User: What chemical problem does this site on an ABM domain-containing protein from Pacificibacter pose for an antibody Fv?

The target: MKNIQIVETVTFRSFAGGNPQAVAQASNAMTPFLVRQTGFISRRLPVGDDGIWLDHVQWANMDAAQAAAKAISSAPKAETLLALIDIQSATMRHDTLINAQAT

The starting design: VH: EVQLQQSGAELARPGASVKLSCKASGYEFTTLAMQWVKQRPGQGLEWIGAINEQLGFQRYIQNFKGKATLTADKSSSTAYMQLSSLASEDSAVYYCARRENNDTYGGFEYWGQGTSVTVSS VL: DIVMTQSPASLSMAIGEKVTIRCITSTDLRRSLNWYQQKPGEPPKLLISEANILHPGVPSRFSSSGYGTDFVFTIENMLSEDVADYYCLQRYHSSSTFGGGTKLEIK

Advisor: It mixes greasy side chains (F15, L82, I87, M92) with acids (E79, D86), a glutamine (Q88) and exposed backbone, so a binder must cover carbon without stranding polar groups. All structures and binding outcomes here are computed, not measured. Numbering is sequential along each chain; binder residues are marked VH or VL, and the rest are the target's.

User: What about VH L to Y at position 55 and T to Y at position 104?

Advisor: This variant is much less likely to bind, by the model. VH L55 lies against A90 and T91, while VH T104 touches F15 and hydrogen-bonds to D86. The tyrosines may be too bulky, but no reliable pose emerges to show it.

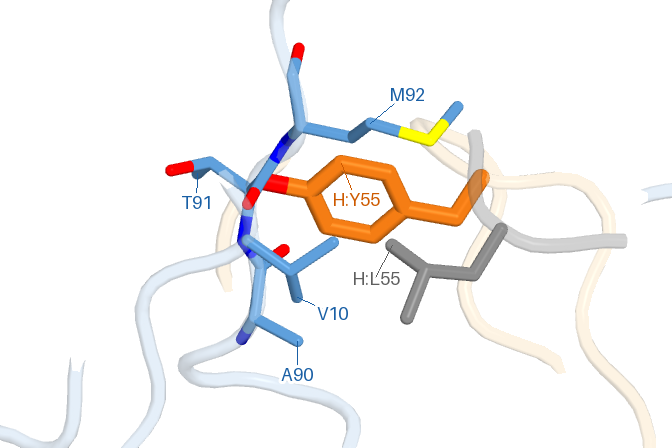
VH L55Y overlaid on the earlier pose near A90 and T91, with old side chain gray, new orange and target blue. In every panel, a dashed line is a polar contact in that particular model; the text goes by what most predictions agree on, which may be fewer bonds.

User: VH Q to L at position 54 and F to W at position 57?

Advisor: Predicted binding is about unchanged. VH W57 trades I72 for I85, I87 and A90, keeping L82, but leucine cannot make VH Q54's hydrogen bond to the M92 backbone. Gain and loss may cancel.

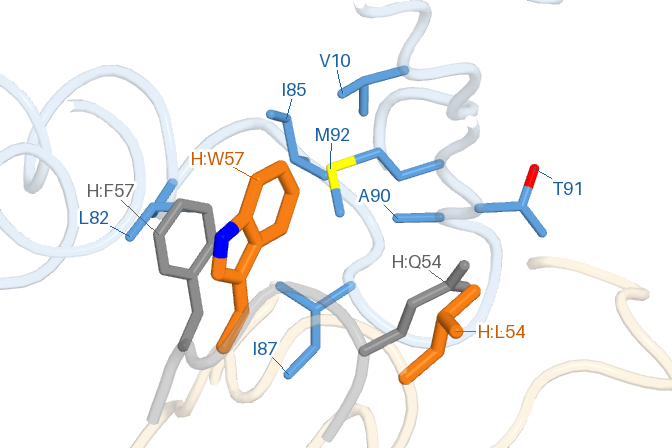
VH F57W and Q54L near I87 and M92.

User: VH R to Y at position 59 and E to I at position 100?

Advisor: The model rates this less likely to bind. Tyrosine cannot reproduce VH R59's salt bridge to E79, and VH E100 only grazes Q88. With no dependable pose, the cause stays uncertain.

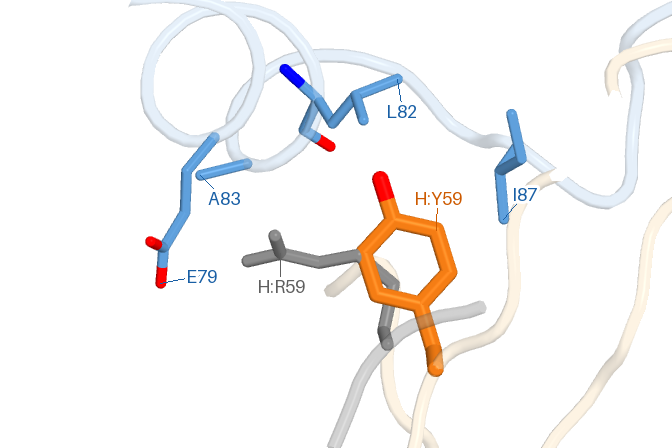
VH R59Y near E79 and L82.

User: VH R to E at position 59, with VL R to L at position 30?

Advisor: Binding is about as likely as before, by the model. The E79 bridge goes, and VL L30 rests on A16 instead of hydrogen-bonding to its backbone. New contacts at I87 and Q88 may compensate, so the bridge looks dispensable here.

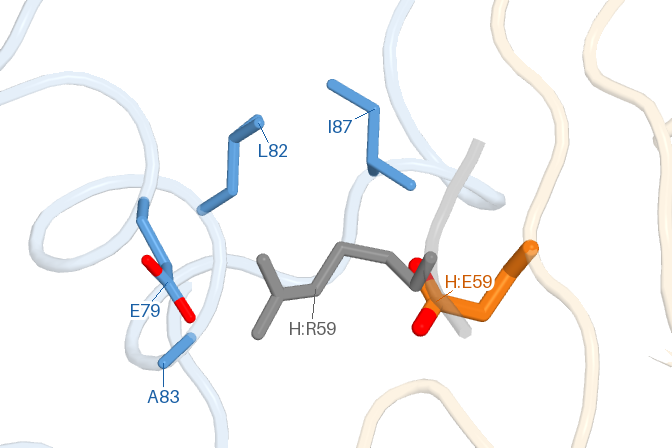
VH R59E near E79 and L82.

User: VH Q to I at position 58 and Y to T at position 105, plus VL S to A at position 94?

Advisor: The predicted chance of binding holds level. VH 58 stays off the target, VH 105 loses S14, F15 and A16, and VL A94 touches F15 and A83 without serine's hydrogen bonds. The contacts do not explain this tolerance.

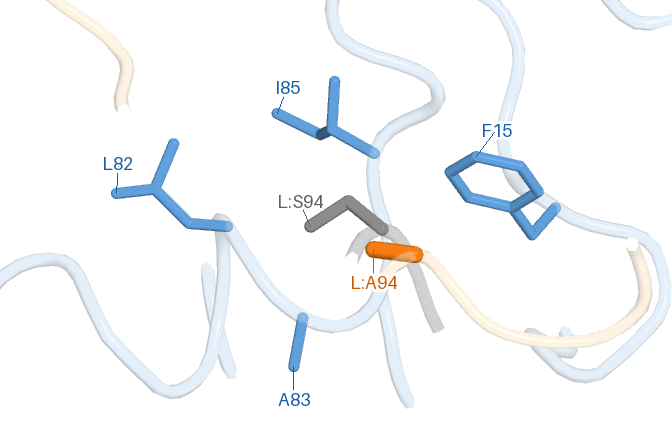
VL S94A near F15, L82 and A83.

User: VH F to W at position 57 and T to R at position 104?

Advisor: This one is more likely to bind, by the model, and becomes the incumbent. VH R104 gives up threonine's F15 and D86 contacts, while the larger VH W57 spans L82, I85, I87 and A90, now with VH Q54 retained. Wider hydrophobic coverage plausibly helps, though neither change is isolated.

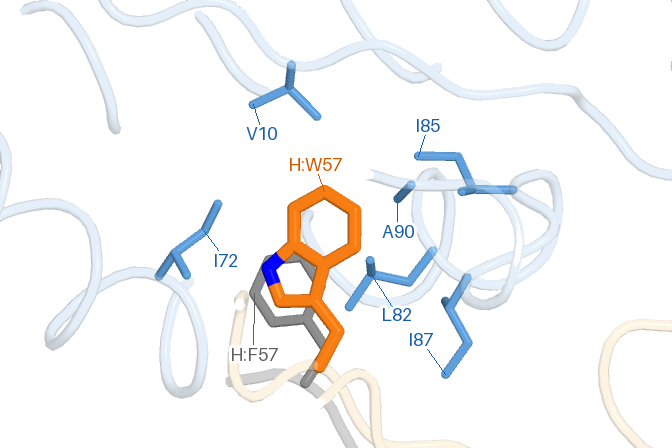
VH F57W among L82, I85, I87 and A90.

User: VH G to N at position 106, with VL H to T at position 93 and S to F at position 96?

Advisor: The model finds binding more likely, so all three carry forward. VL F96 reaches F15, which serine did not, suggesting useful aromatic packing. VH N106 merely brushes D86, and VL 93 still skims F15. Elsewhere, VH D103 gains a salt bridge to R13 as VH R99 loses its bridge to D86.

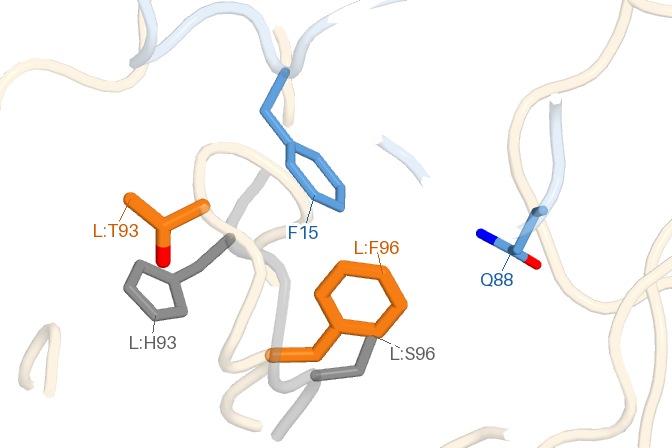
VL S96F and H93T near F15.

User: In VL, Y to R at position 92, T to D at position 93 and S to P at position 94?

Advisor: Binding becomes far less likely, by the model. VL R92 leaves A16 and G17 for F15, VL D93 stays marginal, and VL P94 loses the hydrogen bond to A83, reaching I87 and Q88 instead. Proline's rigidity and missing backbone NH may disrupt this loop's fit.

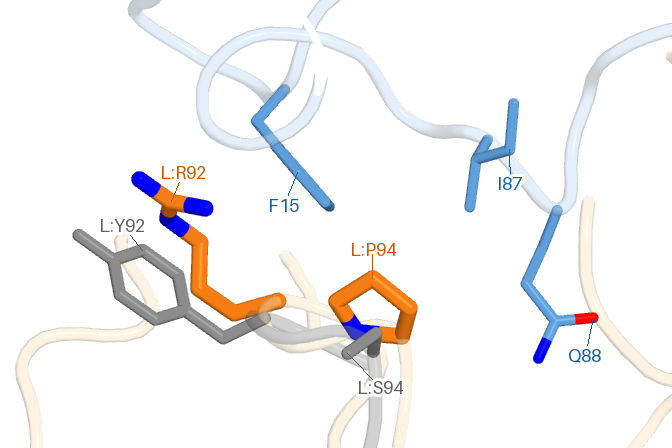
VL Y92R and S94P near F15, I87 and Q88, with the old binder overlaid on the new pose.

User: VH L to F at position 55 and R to K at position 59?

Advisor: The model makes this much less likely to bind. VH F55 adds V10 and T91 to leucine's A90 and M92, while the shorter VH K59 loses the E79 bridge and most packing. Since losing that bridge was tolerated earlier, ring crowding is a plausible suspect.

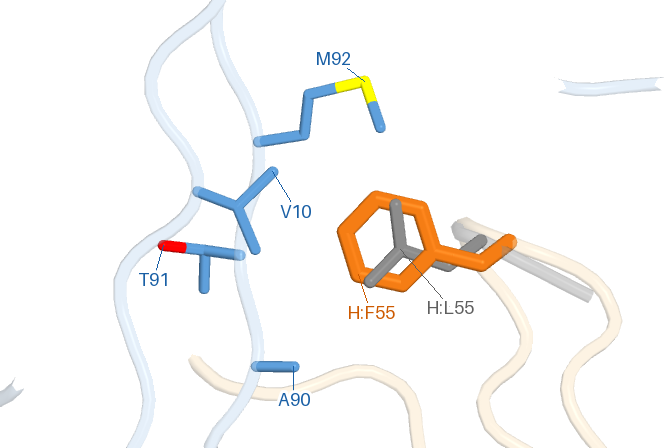
VH L55F near V10, A90, T91 and M92.

User: VH E to I at position 53, with VL R to Y at position 91?

Advisor: The pair is more likely to bind, by the model, and gives the new incumbent. VH 53 stays off the target, and VL 91 stops grazing D86 and Q88. VH R99 regains its D86 bridge, perhaps because a competing positive charge is gone.

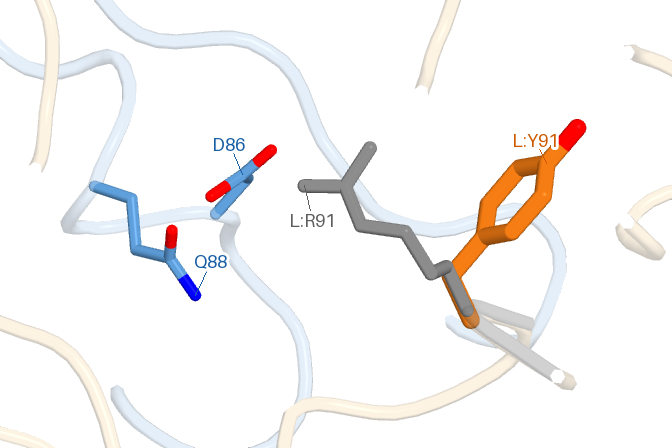
VL R91Y near D86 and Q88.

User: VH L to P at position 55 and R to K at position 99, plus VL S to D at position 32?

Advisor: Predicted binding is much less likely. VH P55 keeps A90 and M92, and VL 32 still skims A16, but VH K99 loses arginine's D86 bridge and Q88 hydrogen bond. The pose shifts, possibly because proline strains its loop.

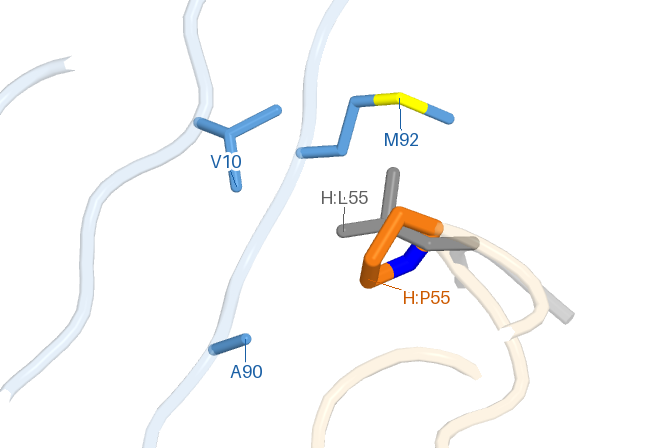
VH L55P near A90 and M92, with the old binder overlaid on the new pose.

User: VH N to W at position 52 and R to H at position 99, plus VL S to L at position 94?

Advisor: By the model, this is far less likely to bind, and no trustworthy pose forms. In the incumbent, VH N52 hydrogen-bonds to the I87 and A90 backbone, VH R99 holds D86 and Q88, and VL S94 nestles against F15 and A83. Bulk at the two small positions may not fit.

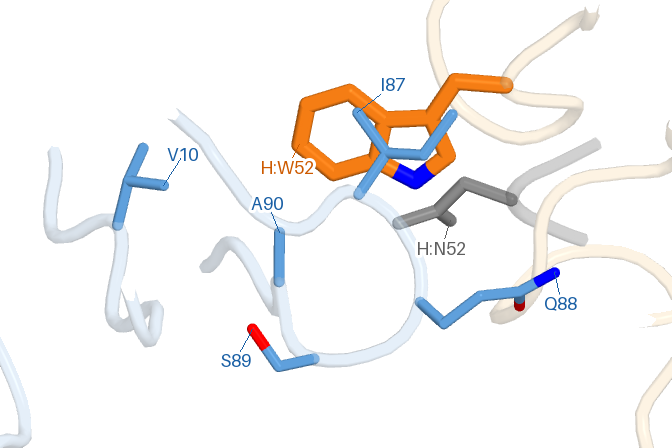
VH N52W near I87, Q88 and A90.

User: VH L to I at position 55, with VL Y to F at position 92?

Advisor: The variant is more likely to bind, by the model, and takes over as incumbent. VH I55 adds T91 to A90 and M92, perhaps because its branching suits the strand. VL F92 keeps tyrosine's A16 and G17 contacts, and VL S94 regains backbone hydrogen bonds to L82 and A83.

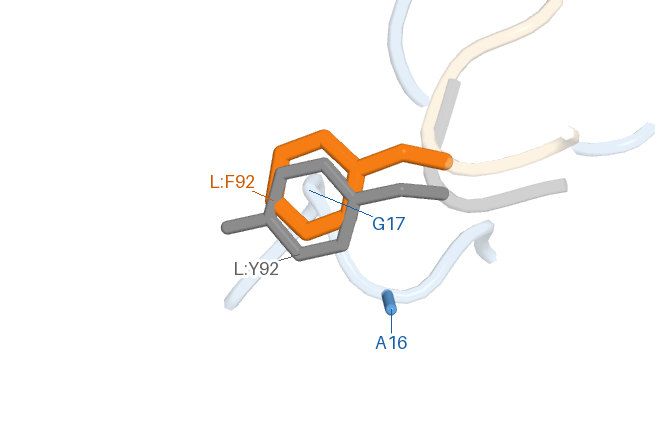
VL Y92F near A16 and G17.

User: VH Q to I at position 58, with VL F to Y at position 92?

Advisor: Binding is less likely, by the model. VH 58 still skims I87, and VL 92 keeps its contacts, so neither explains it directly. Nearby, VH A50 and VH N52 lose their hold on Q88.

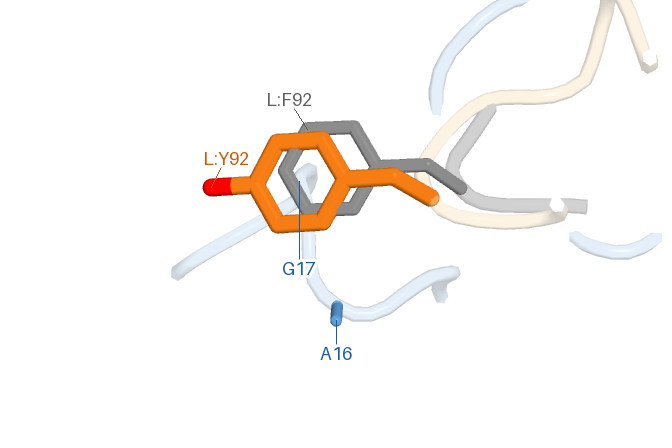
VL F92Y near A16 and G17.

User: VH A to S at position 33, again with VL F to Y at position 92?

Advisor: The model sees binding as about equally likely. VH S33 keeps alanine's Q88 packing and adds a hydrogen bond, while VL 92's contacts are unchanged. The new bond could offset a cost of tyrosine, or both changes could be neutral.

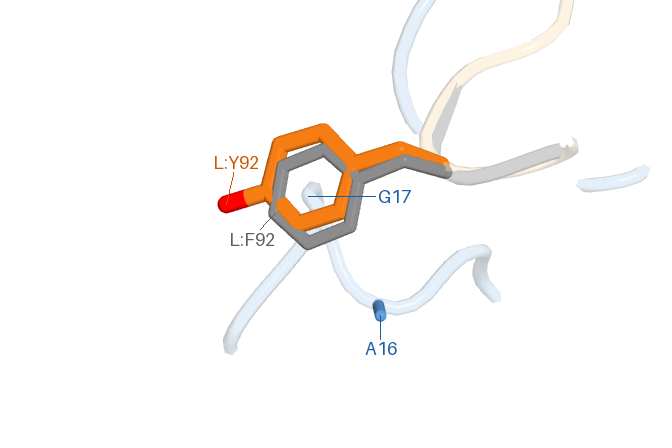
VL F92Y beside A16 and G17.

User: VH I to L at position 55 and R to N at position 99?

Advisor: Predicted binding stays about the same. VH L55 drops T91, and VH N99 loses D86 and nearly all contact with Q88. VH W57 regains L82 and I85, which may compensate, so that arginine appears replaceable.

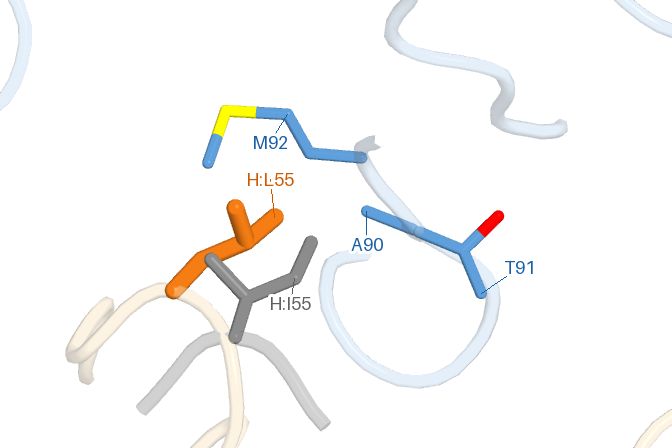
VH I55L near A90, T91 and M92.

User: Which design is best overall, and what does this target want?

Advisor: The incumbent with VH I55 and VL F92 is best, and is far more likely to bind than the start, by the model.

Its sequence: VH: EVQLQQSGAELARPGASVKLSCKASGYEFTTLAMQWVKQRPGQGLEWIGAINIQIGWQRYIQNFKGKATLTADKSSSTAYMQLSSLASEDSAVYYCARRENNDRYNGFEYWGQGTSVTVSS VL: DIVMTQSPASLSMAIGEKVTIRCITSTDLRRSLNWYQQKPGEPPKLLISEANILHPGVPSRFSSSGYGTDFVFTIENMLSEDVADYYCLQYFTSSFTFGGGTKLEIK

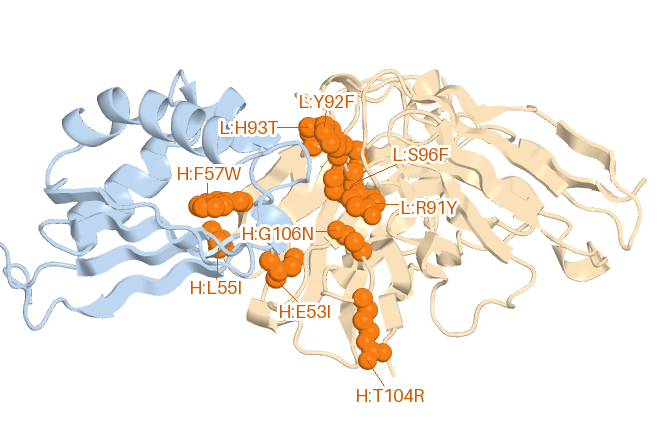
The final complex, target pale blue and binder pale orange, with side chains changed from the start as orange spheres.

The predictions favor hydrophobic coverage framed by backbone hydrogen bonds. That means tryptophan at VH 57 over V10, I87 and M92, a branched aliphatic at VH 55 on A90 to M92, and aromatics at VL 96 on F15 and VL 92 on A16 and G17. Polar VH N52 and VH Q54 bind target backbone, VL 94 stays small, and VH A33, Q35 and A50 surround Q88. Arginines at VH 59 and 99 pair with E79 and D86, though each can be lost in some combinations.

The predictions disfavor variants with rings or proline at VH 55, bulk at VH 52, leucine or proline at VL 94, or lysine replacing either of those arginines. Because every change came with others, these preferences remain inferences.